Mutations in a minibinder against a bacterial Sel1 repeat family protein

The site on this bacterial Sel1 repeat family protein mixes nonpolar side chains with charges of both signs, spread over helices and their connecting loops. A binder must cover the nonpolar surface while repaying the cost of stripping water from nearby polar groups.

Target sequence: MNLSESEIMDLNSGLKALEDKHFARAAQLLSPLAEKGEPEAQHRMAVMYQNGLGIHRNETAAALWMKMSADQGYELAWHGMGFMFMEGEGVEKNAQEAIKWFTKGIDAGLIGSMTTLAMMYKEGNGVEKNPEEAERLLKLAGF

Starting 65-residue minibinder: DLEDLDLEEFQTEITRRLREAKSDDEYDEVLDSFDPERFVSPEEQRRYRRMRRYARRLIDILKNR

Predicted structure:
């Protein structure tokens, strides 16, 4: 992705606005960058749609933006897709898709993917209960 | 503050705190740091509830290992 200097400045300003809880401002700055395919902006727009931050909450838009970011290899979006399939947010609930995405997050070292998948196996959430795999994942997360 | 993190970043940070806990009482202290009556803005309430629910669920499975 080749961003101009002004687009790089807009990305940084949008991320700062998000950190400062200026959500409408963050959406103004990040939305054009997400449309151009910038994967971090896509992930942040997905989170903003998911939670209604500065924009009207829209789980379908959130899943679409999260998928676009995940398909470009933005690792936090792999976890985000896993969560959406686990809960059925913006996509049809599908534990096997959730496992696929969480496994990508696990391979990238994302602790939240390890612990969340451990919970799925401990509780049998869309999968057969597997306490041994849940324990392996908890140990991998450092427990 | 944990309320300012996205979900995965929160999950990483809470896991770090729980790895340092040495008893069920210390797990409960970590959970209690998420005040259920804490005022958060209406825009942030959904995110806060998700984070607290995750922390509760993780602590429950750790206590039942």
């Amino acid at each position: 992705m080749n961003l101009s200097e002004s687009e790089i400045m807009d990305l940084n300003s949008g991320l700062k606005a998000l950190e400062d809880k200026h959500f409408a401002r963050a959406a103004q700055l990040l939305s054009p960058l997400a449309e151009k395919g910038e994967p971090e902006a896509q992930h942040r727009m997905a989170v903003m749609y998911q939670n209604g931050l500065g924009i009207h909450r829209n789980e379908t838009a959130a899943a679409l933006w999260m998928k676009m970011s995940a398909d470009q290899g933005y690792e936090l979006a792999w976890h985000g897709m896993g969560f959406m399939f686990m809960e059925g947010e913006g996509v049809e609930k599908n534990a096997q898709e959730a496992i696929k995405w969480f496994t990508k997050g696990i391979d990238a070292g994302l602790i939240g993917s390890m612990t969340t998948l451990a919970m799925m196996y401990k509780e049998g959430n869309g999968v057969e209960k597997n306490p041994e795999e849940a324990e392996r994942l908890l140990k991998l997360a450092g427990f | 503050d944990l309320e300012d993190l996205d979900l995965e970043e929160f999950q990483t940070e809470i896991t770090r705190r729980l790895r340092e806990a040495k008893s069920d009482d210390e797990y409960d202290e970590v959970l209690d740091s998420f005040d259920p009556e804490r005022f958060v803005s209406p825009e942030e309430q959904r995110r806060y509830r998700r984070m607290r629910r995750y922390a509760r669920r993780l602590i429950d499975i750790l206590k039942n290992r």

All structures and binding outcomes here are computed, not measured, and may be mistaken. Each design is made from, and compared with, the template, meaning the best design so far. Residues belong to the binder unless assigned to the target.

1. L58I is predicted to be harmful. In helix 3, leucine lies against target T115 and F143, whereas isoleucine keeps only T115. Branching closer to the backbone probably leaves the side chain poorly shaped to reach the aromatic ring.

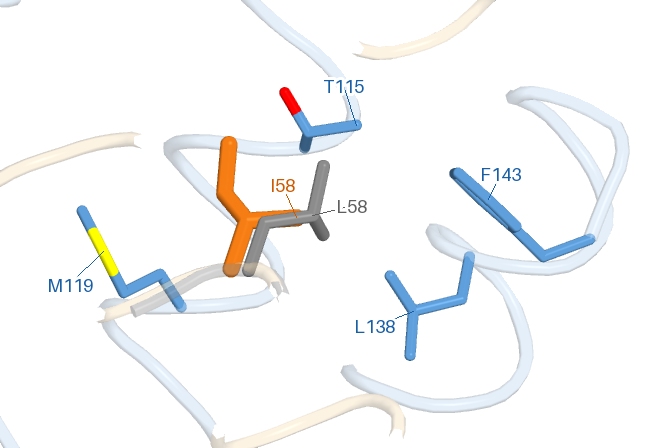
L58I, with the old side chain gray, the new one orange, and target T115, M119, L138 and F143 blue. The close-ups each come from a single predicted structure, whose polar contacts are dashed; only those that persist from model to model count as bonds in the text.

2. L7F leaves computed binding about the same. Either side chain rests against target F83 from helix 1, so the larger ring seems to fit without adding anything useful. The template keeps leucine.

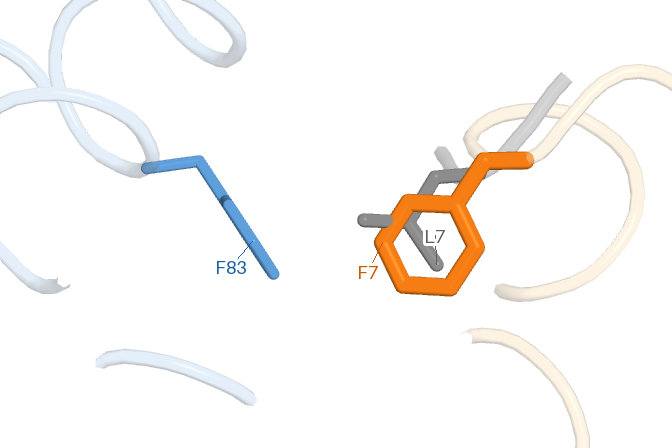
L7F beside target F83.

3. E8M+R57F+I61L gives a predicted loss. Methionine retains contact with target L76, H79 and L110 but loses E8's hydrogen bonds to the backbone of target I111 and G112. F57 forfeits a salt bridge to target E123, while L61 adds target A118. The lost polar interactions are plausible causes.

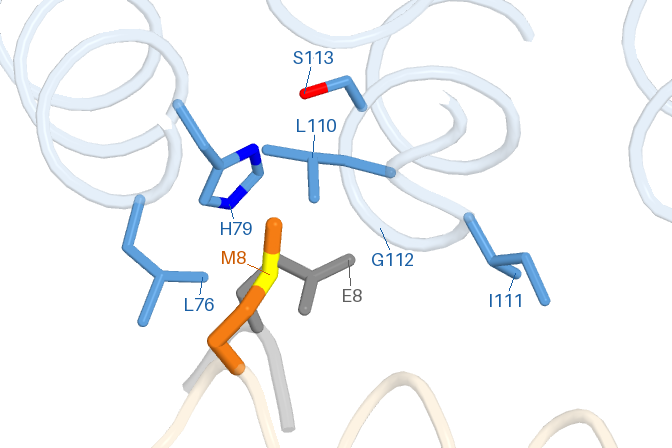
E8M among target L76, H79, L110, I111 and G112.

4. D4E+R19Q+R65Y is a far poorer predicted binder. Q19 preserves the arginine's contacts, but E4 loses the salt bridge to target K21. At the C-terminus, tyrosine gives up both the salt bridge to target E135 and a hydrogen bond to the target F143 backbone, which may explain much of the loss.

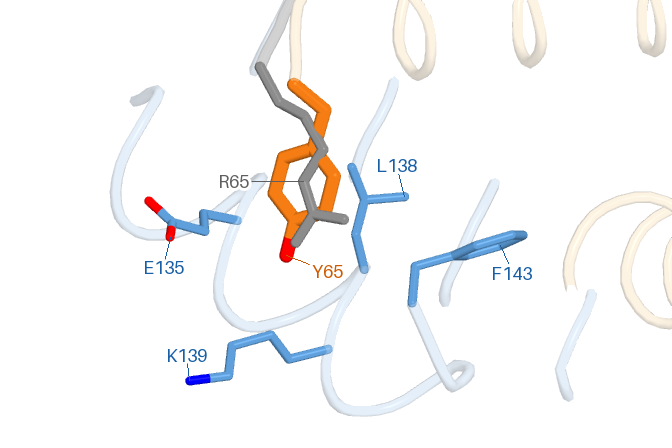
R65Y with target E135, L138, K139 and F143.

5. E3D+T12A+R47Q is predicted to be harmless, without improving on the template. Q47 still meets target N51, A12 only grazes target I111, and position 3 remains peripheral. Meanwhile, D6 trades its salt bridge with target R44 for a hydrogen bond to target H43.

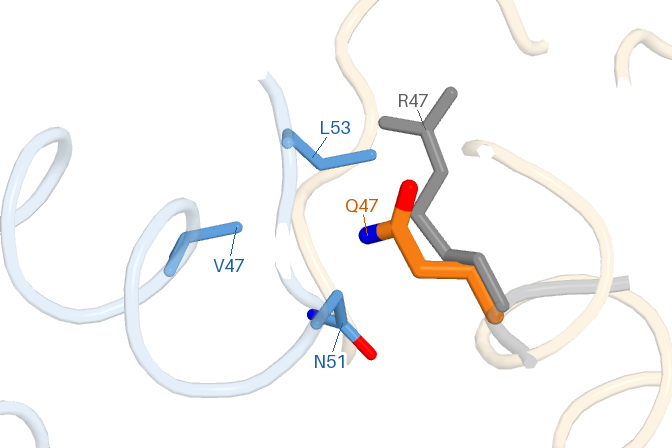
R47Q near target V47, N51 and L53.

6. With D6T, computed binding goes down. Threonine touches target H43 but makes neither the salt bridge to target R44 nor the alternative hydrogen bond seen in design 5. This loop position appears to suit a carboxylate, which can engage either partner.

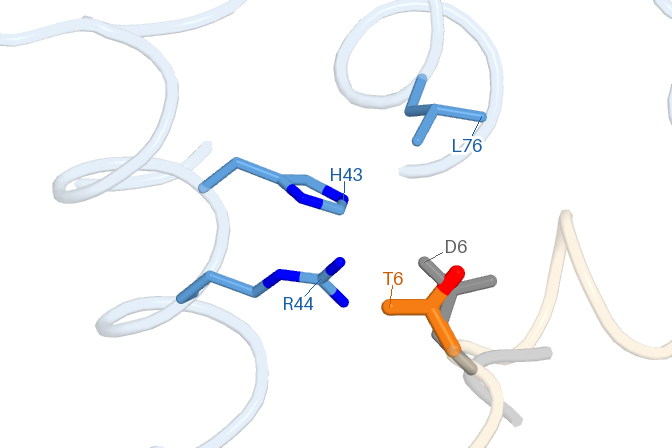
D6T with target H43, R44 and L76.

7. D4E+E8N+R46Q has a neutral predicted effect and is not kept. N8 holds on to target L76, H79 and L110 and still hydrogen-bonds to the target G112 backbone, suggesting that an amide can stand in here. The salt bridges from D4 to target K21 and R46 to target E59 disappear, perhaps offset by relief of repulsion between R46 and target R57.

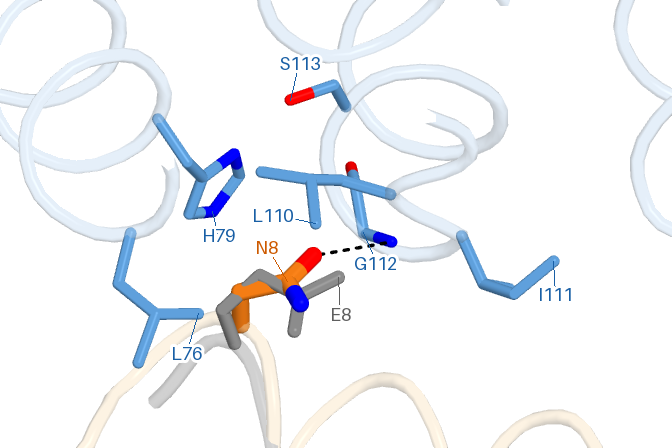
E8N among target L76, H79, L110, I111 and G112.

8. For R46F+L62F+N64D, the predicted effect is negative. F46 lies against target R57 but cannot pair with target E59, F62 keeps the leucine's partners, and position 64 loses its backbone hydrogen bond to target K122. L58 and I61 also lose target T115 and L138, respectively, possibly because the bulkier F62 shifts helix 3.

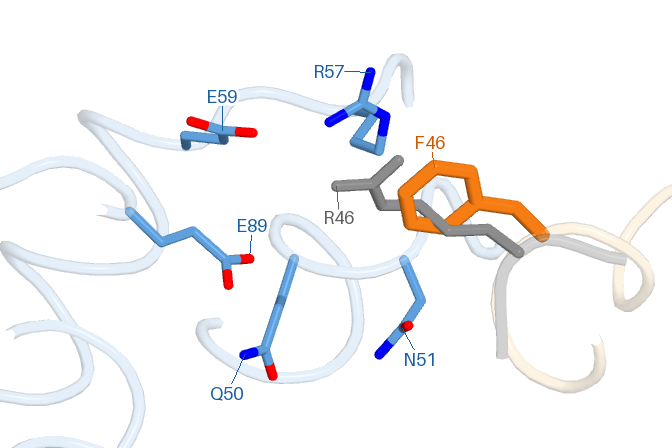
R46F near target Q50, N51, R57, E59 and E89.

9. Y48A brings a predicted gain and becomes the template. Neither residue makes lasting contact with the target from this helix 3 position, so the effect is presumably indirect. D6 switches from target R44 to H43, and L7 gains target H79, but the same switch occurs in designs that do not improve. The contacts offer no clear explanation.

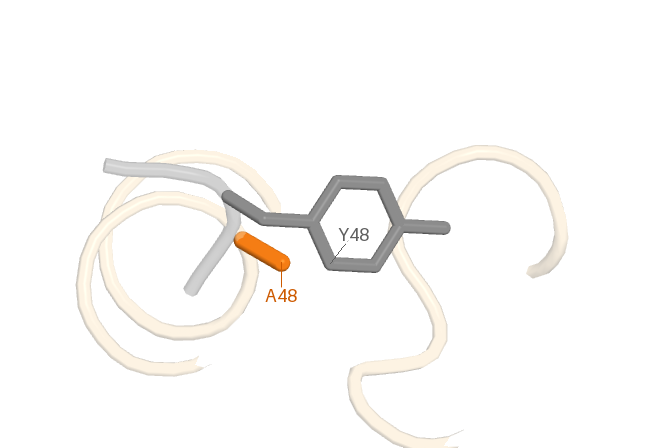
Y48A, with no target residue close enough to draw.

10. D6V+R50V+L62M causes a large predicted loss. V6 cannot hydrogen-bond to target H43 through its side chain, and M62 loses target L138. R50 lies along target F83 and pairs with target E89, whereas the short valine reaches neither. Separate parts of the interface suffer together, so blame cannot be apportioned.

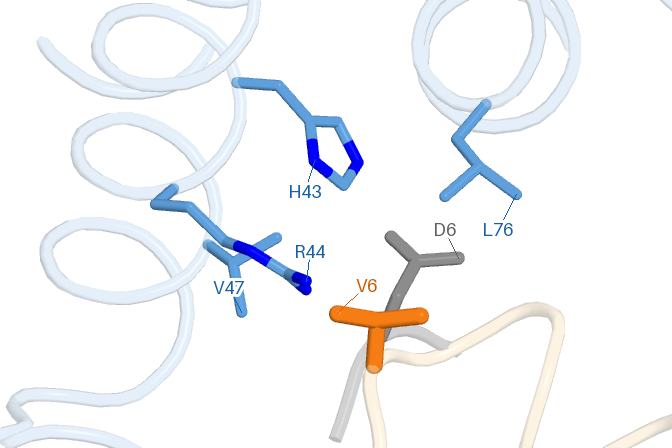
D6V with target H43, R44, V47 and L76.

11. D25E makes no appreciable difference to computed binding, and the template stands. This helix 2 position keeps its charge and has no stable partner on the target in either form.

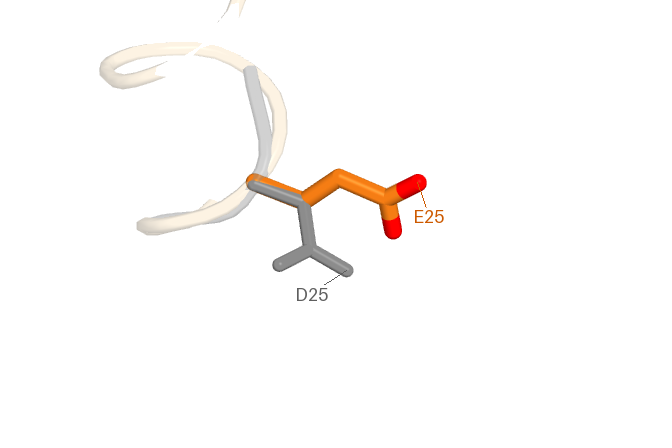
D25E, with no target residue in drawing range.

12. E8F+V40T+N64S is a poorer predicted binder. F8 touches target L76 and L110 but loses target H79 and the hydrogen bonds to the target backbone, which a phenyl ring cannot replace. S64 loses the backbone hydrogen bond to target K122, while position 40 stays out of the interface.

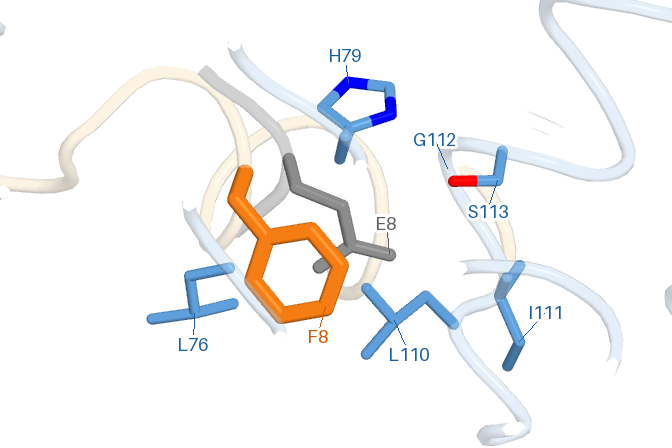
E8F among target L76, H79, L110, I111 and G112.

13. E3D+T12A+T15A is predicted to be helpful and is carried forward with Y48A. Position 3 leaves target F23 and L53 to form a salt bridge with target K21. Both alanines draw back from target I111, though A15 keeps target F143. The new charge pair or a slimmer helix 1 face may help. Design 5 shares E3D+T12A, but it includes R47Q and uses the earlier template, so T15A cannot take sole credit.

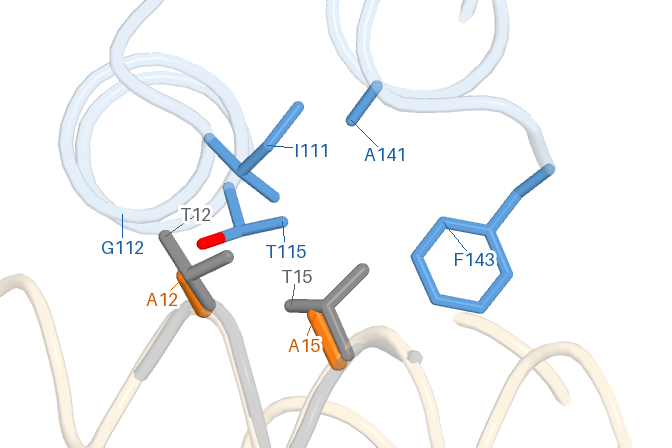
T15A and T12A near target I111, G112, T115 and F143.

14. R19M leaves computed binding essentially unchanged and is not adopted. Methionine covers target G142 and F143 as arginine does, but drops the hydrogen bond to the target A141 backbone, which therefore seems dispensable.

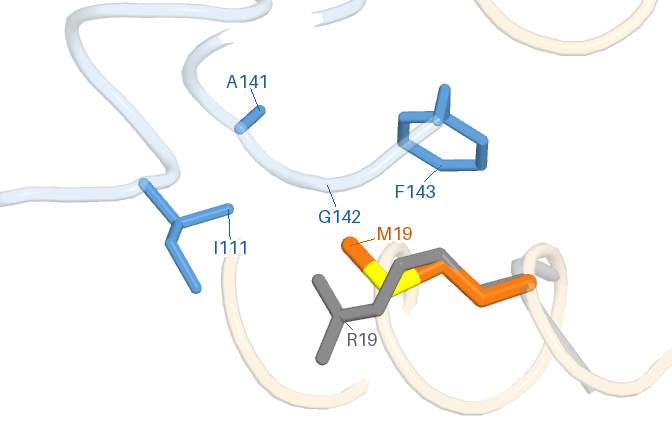
R19M beside target I111, A141, G142 and F143.

15. D6S+Q11G+R50L has a negative predicted effect. S6 and G11 lose hydrogen bonds to target H43 and H79, respectively, and glycine may also destabilize helix 1. L50, like valine earlier, loses target F83 and E89, suggesting that nonpolar bulk does not replace arginine's reach and charge.

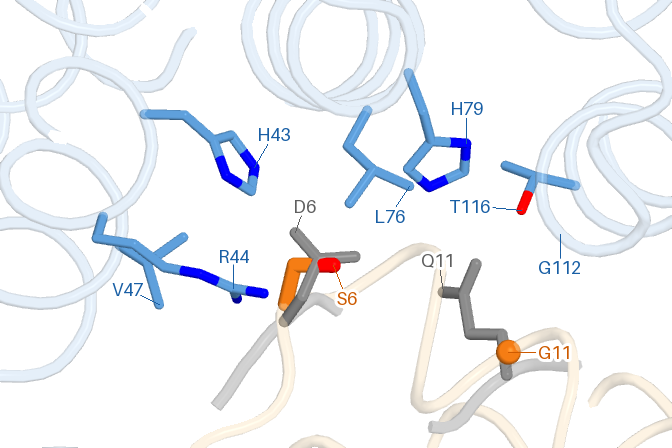
D6S and Q11G with target H43, R44, L76, H79 and G112.

16. I61V is predicted to be neutral, so isoleucine stays. Valine gives up target A118 but still sits among target M119, K122 and L138, apparently filling enough of this patch.

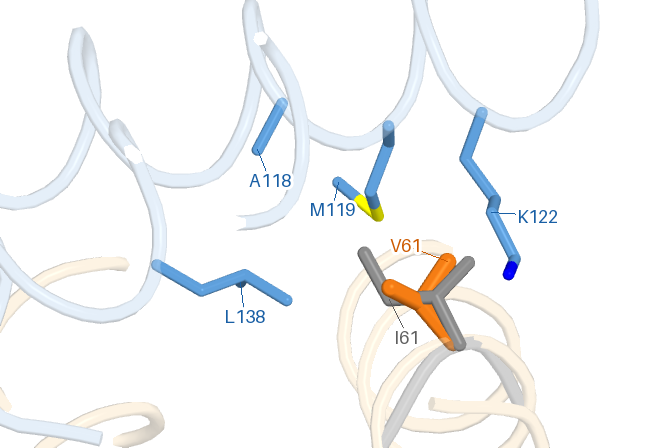
I61V among target A118, M119, K122 and L138.

17. With D3E+E8F+N64S, computed binding goes down sharply. E3 keeps the salt bridge to target K21. F8, however, leaves the target L110 to G112 segment and its backbone hydrogen bonds, settling against target H43, L76, H79 and G80. S64 again loses the hydrogen bond to target K122. As in design 12, the effects of E8F and N64S cannot be separated.

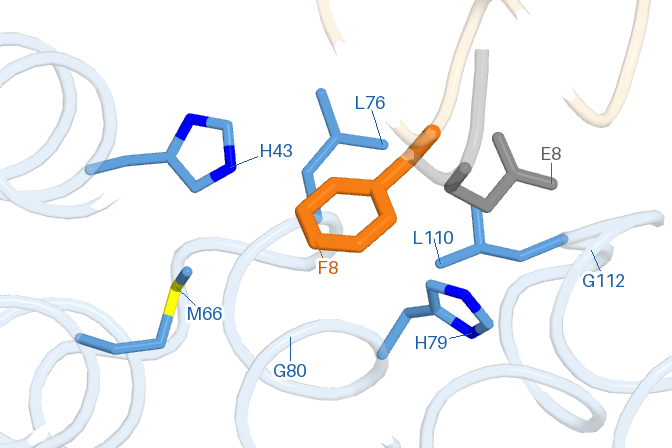
E8F with target H43, L76, H79, G80, L110 and G112.

18. A12R yields neither a predicted gain nor a loss, and is not retained. Arginine restores contact with target I111, while elsewhere R46, I61 and L62 lose target E59, A118 and L138, respectively. Position 12 seems to tolerate very different sizes.

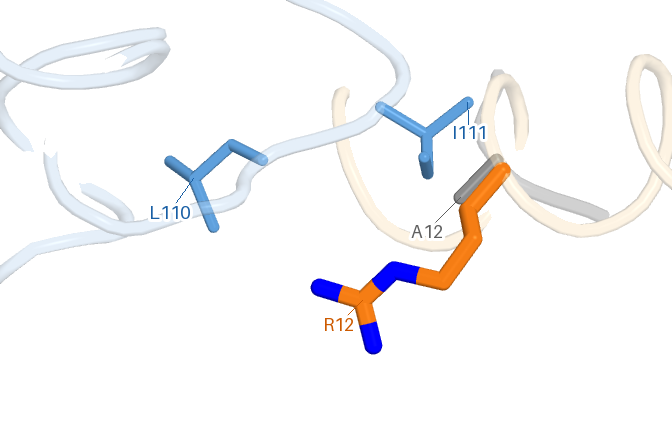
A12R beside target L110 and I111.

The best predicted binder is design 13, which carries E3D+T12A+T15A+Y48A and has a confidently modelled interface: DLDDLDLEEFQAEIARRLREAKSDDEYDEVLDSFDPERFVSPEEQRRARRMRRYARRLIDILKNR

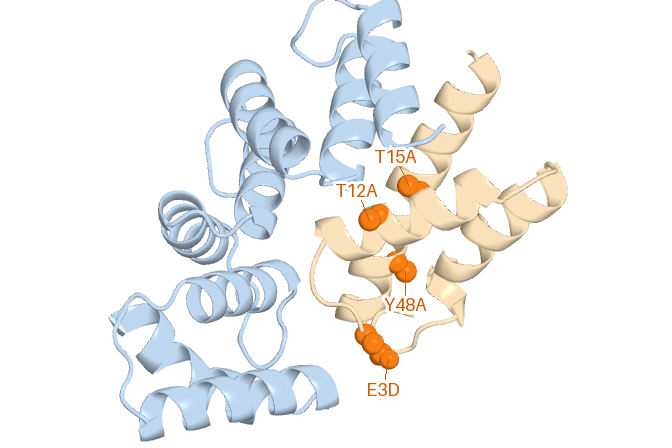
The final complex, with the target pale blue, the binder pale orange and the side chains of E3D+T12A+T15A+Y48A as orange spheres.

The predictions favor a binder that combines polar anchors with well-fitted nonpolar contacts. Near the N-terminus, they favor aspartate at position 6 facing target H43 or R44, and glutamate or asparagine at position 8 to hydrogen-bond with the target backbone at G112. In the best model, D3 also pairs with target K21, and Q11 with target H79. Along helix 3, Y54, L58, I61 and L62 cover target T115, M119, L138 and F143, flanked by arginines at 50, 57 and 65 that meet target E89, E123 and E135. Alanine is favored over tyrosine at 48 and accommodated at 15, while positions 7, 12, 19 and 61 allow some variation.

The predictions argue most directly against isoleucine at 58 and threonine at 6. On evidence from combined mutations only, they also discourage nonpolar residues at 8, replacing N64, and removing the flanking arginines.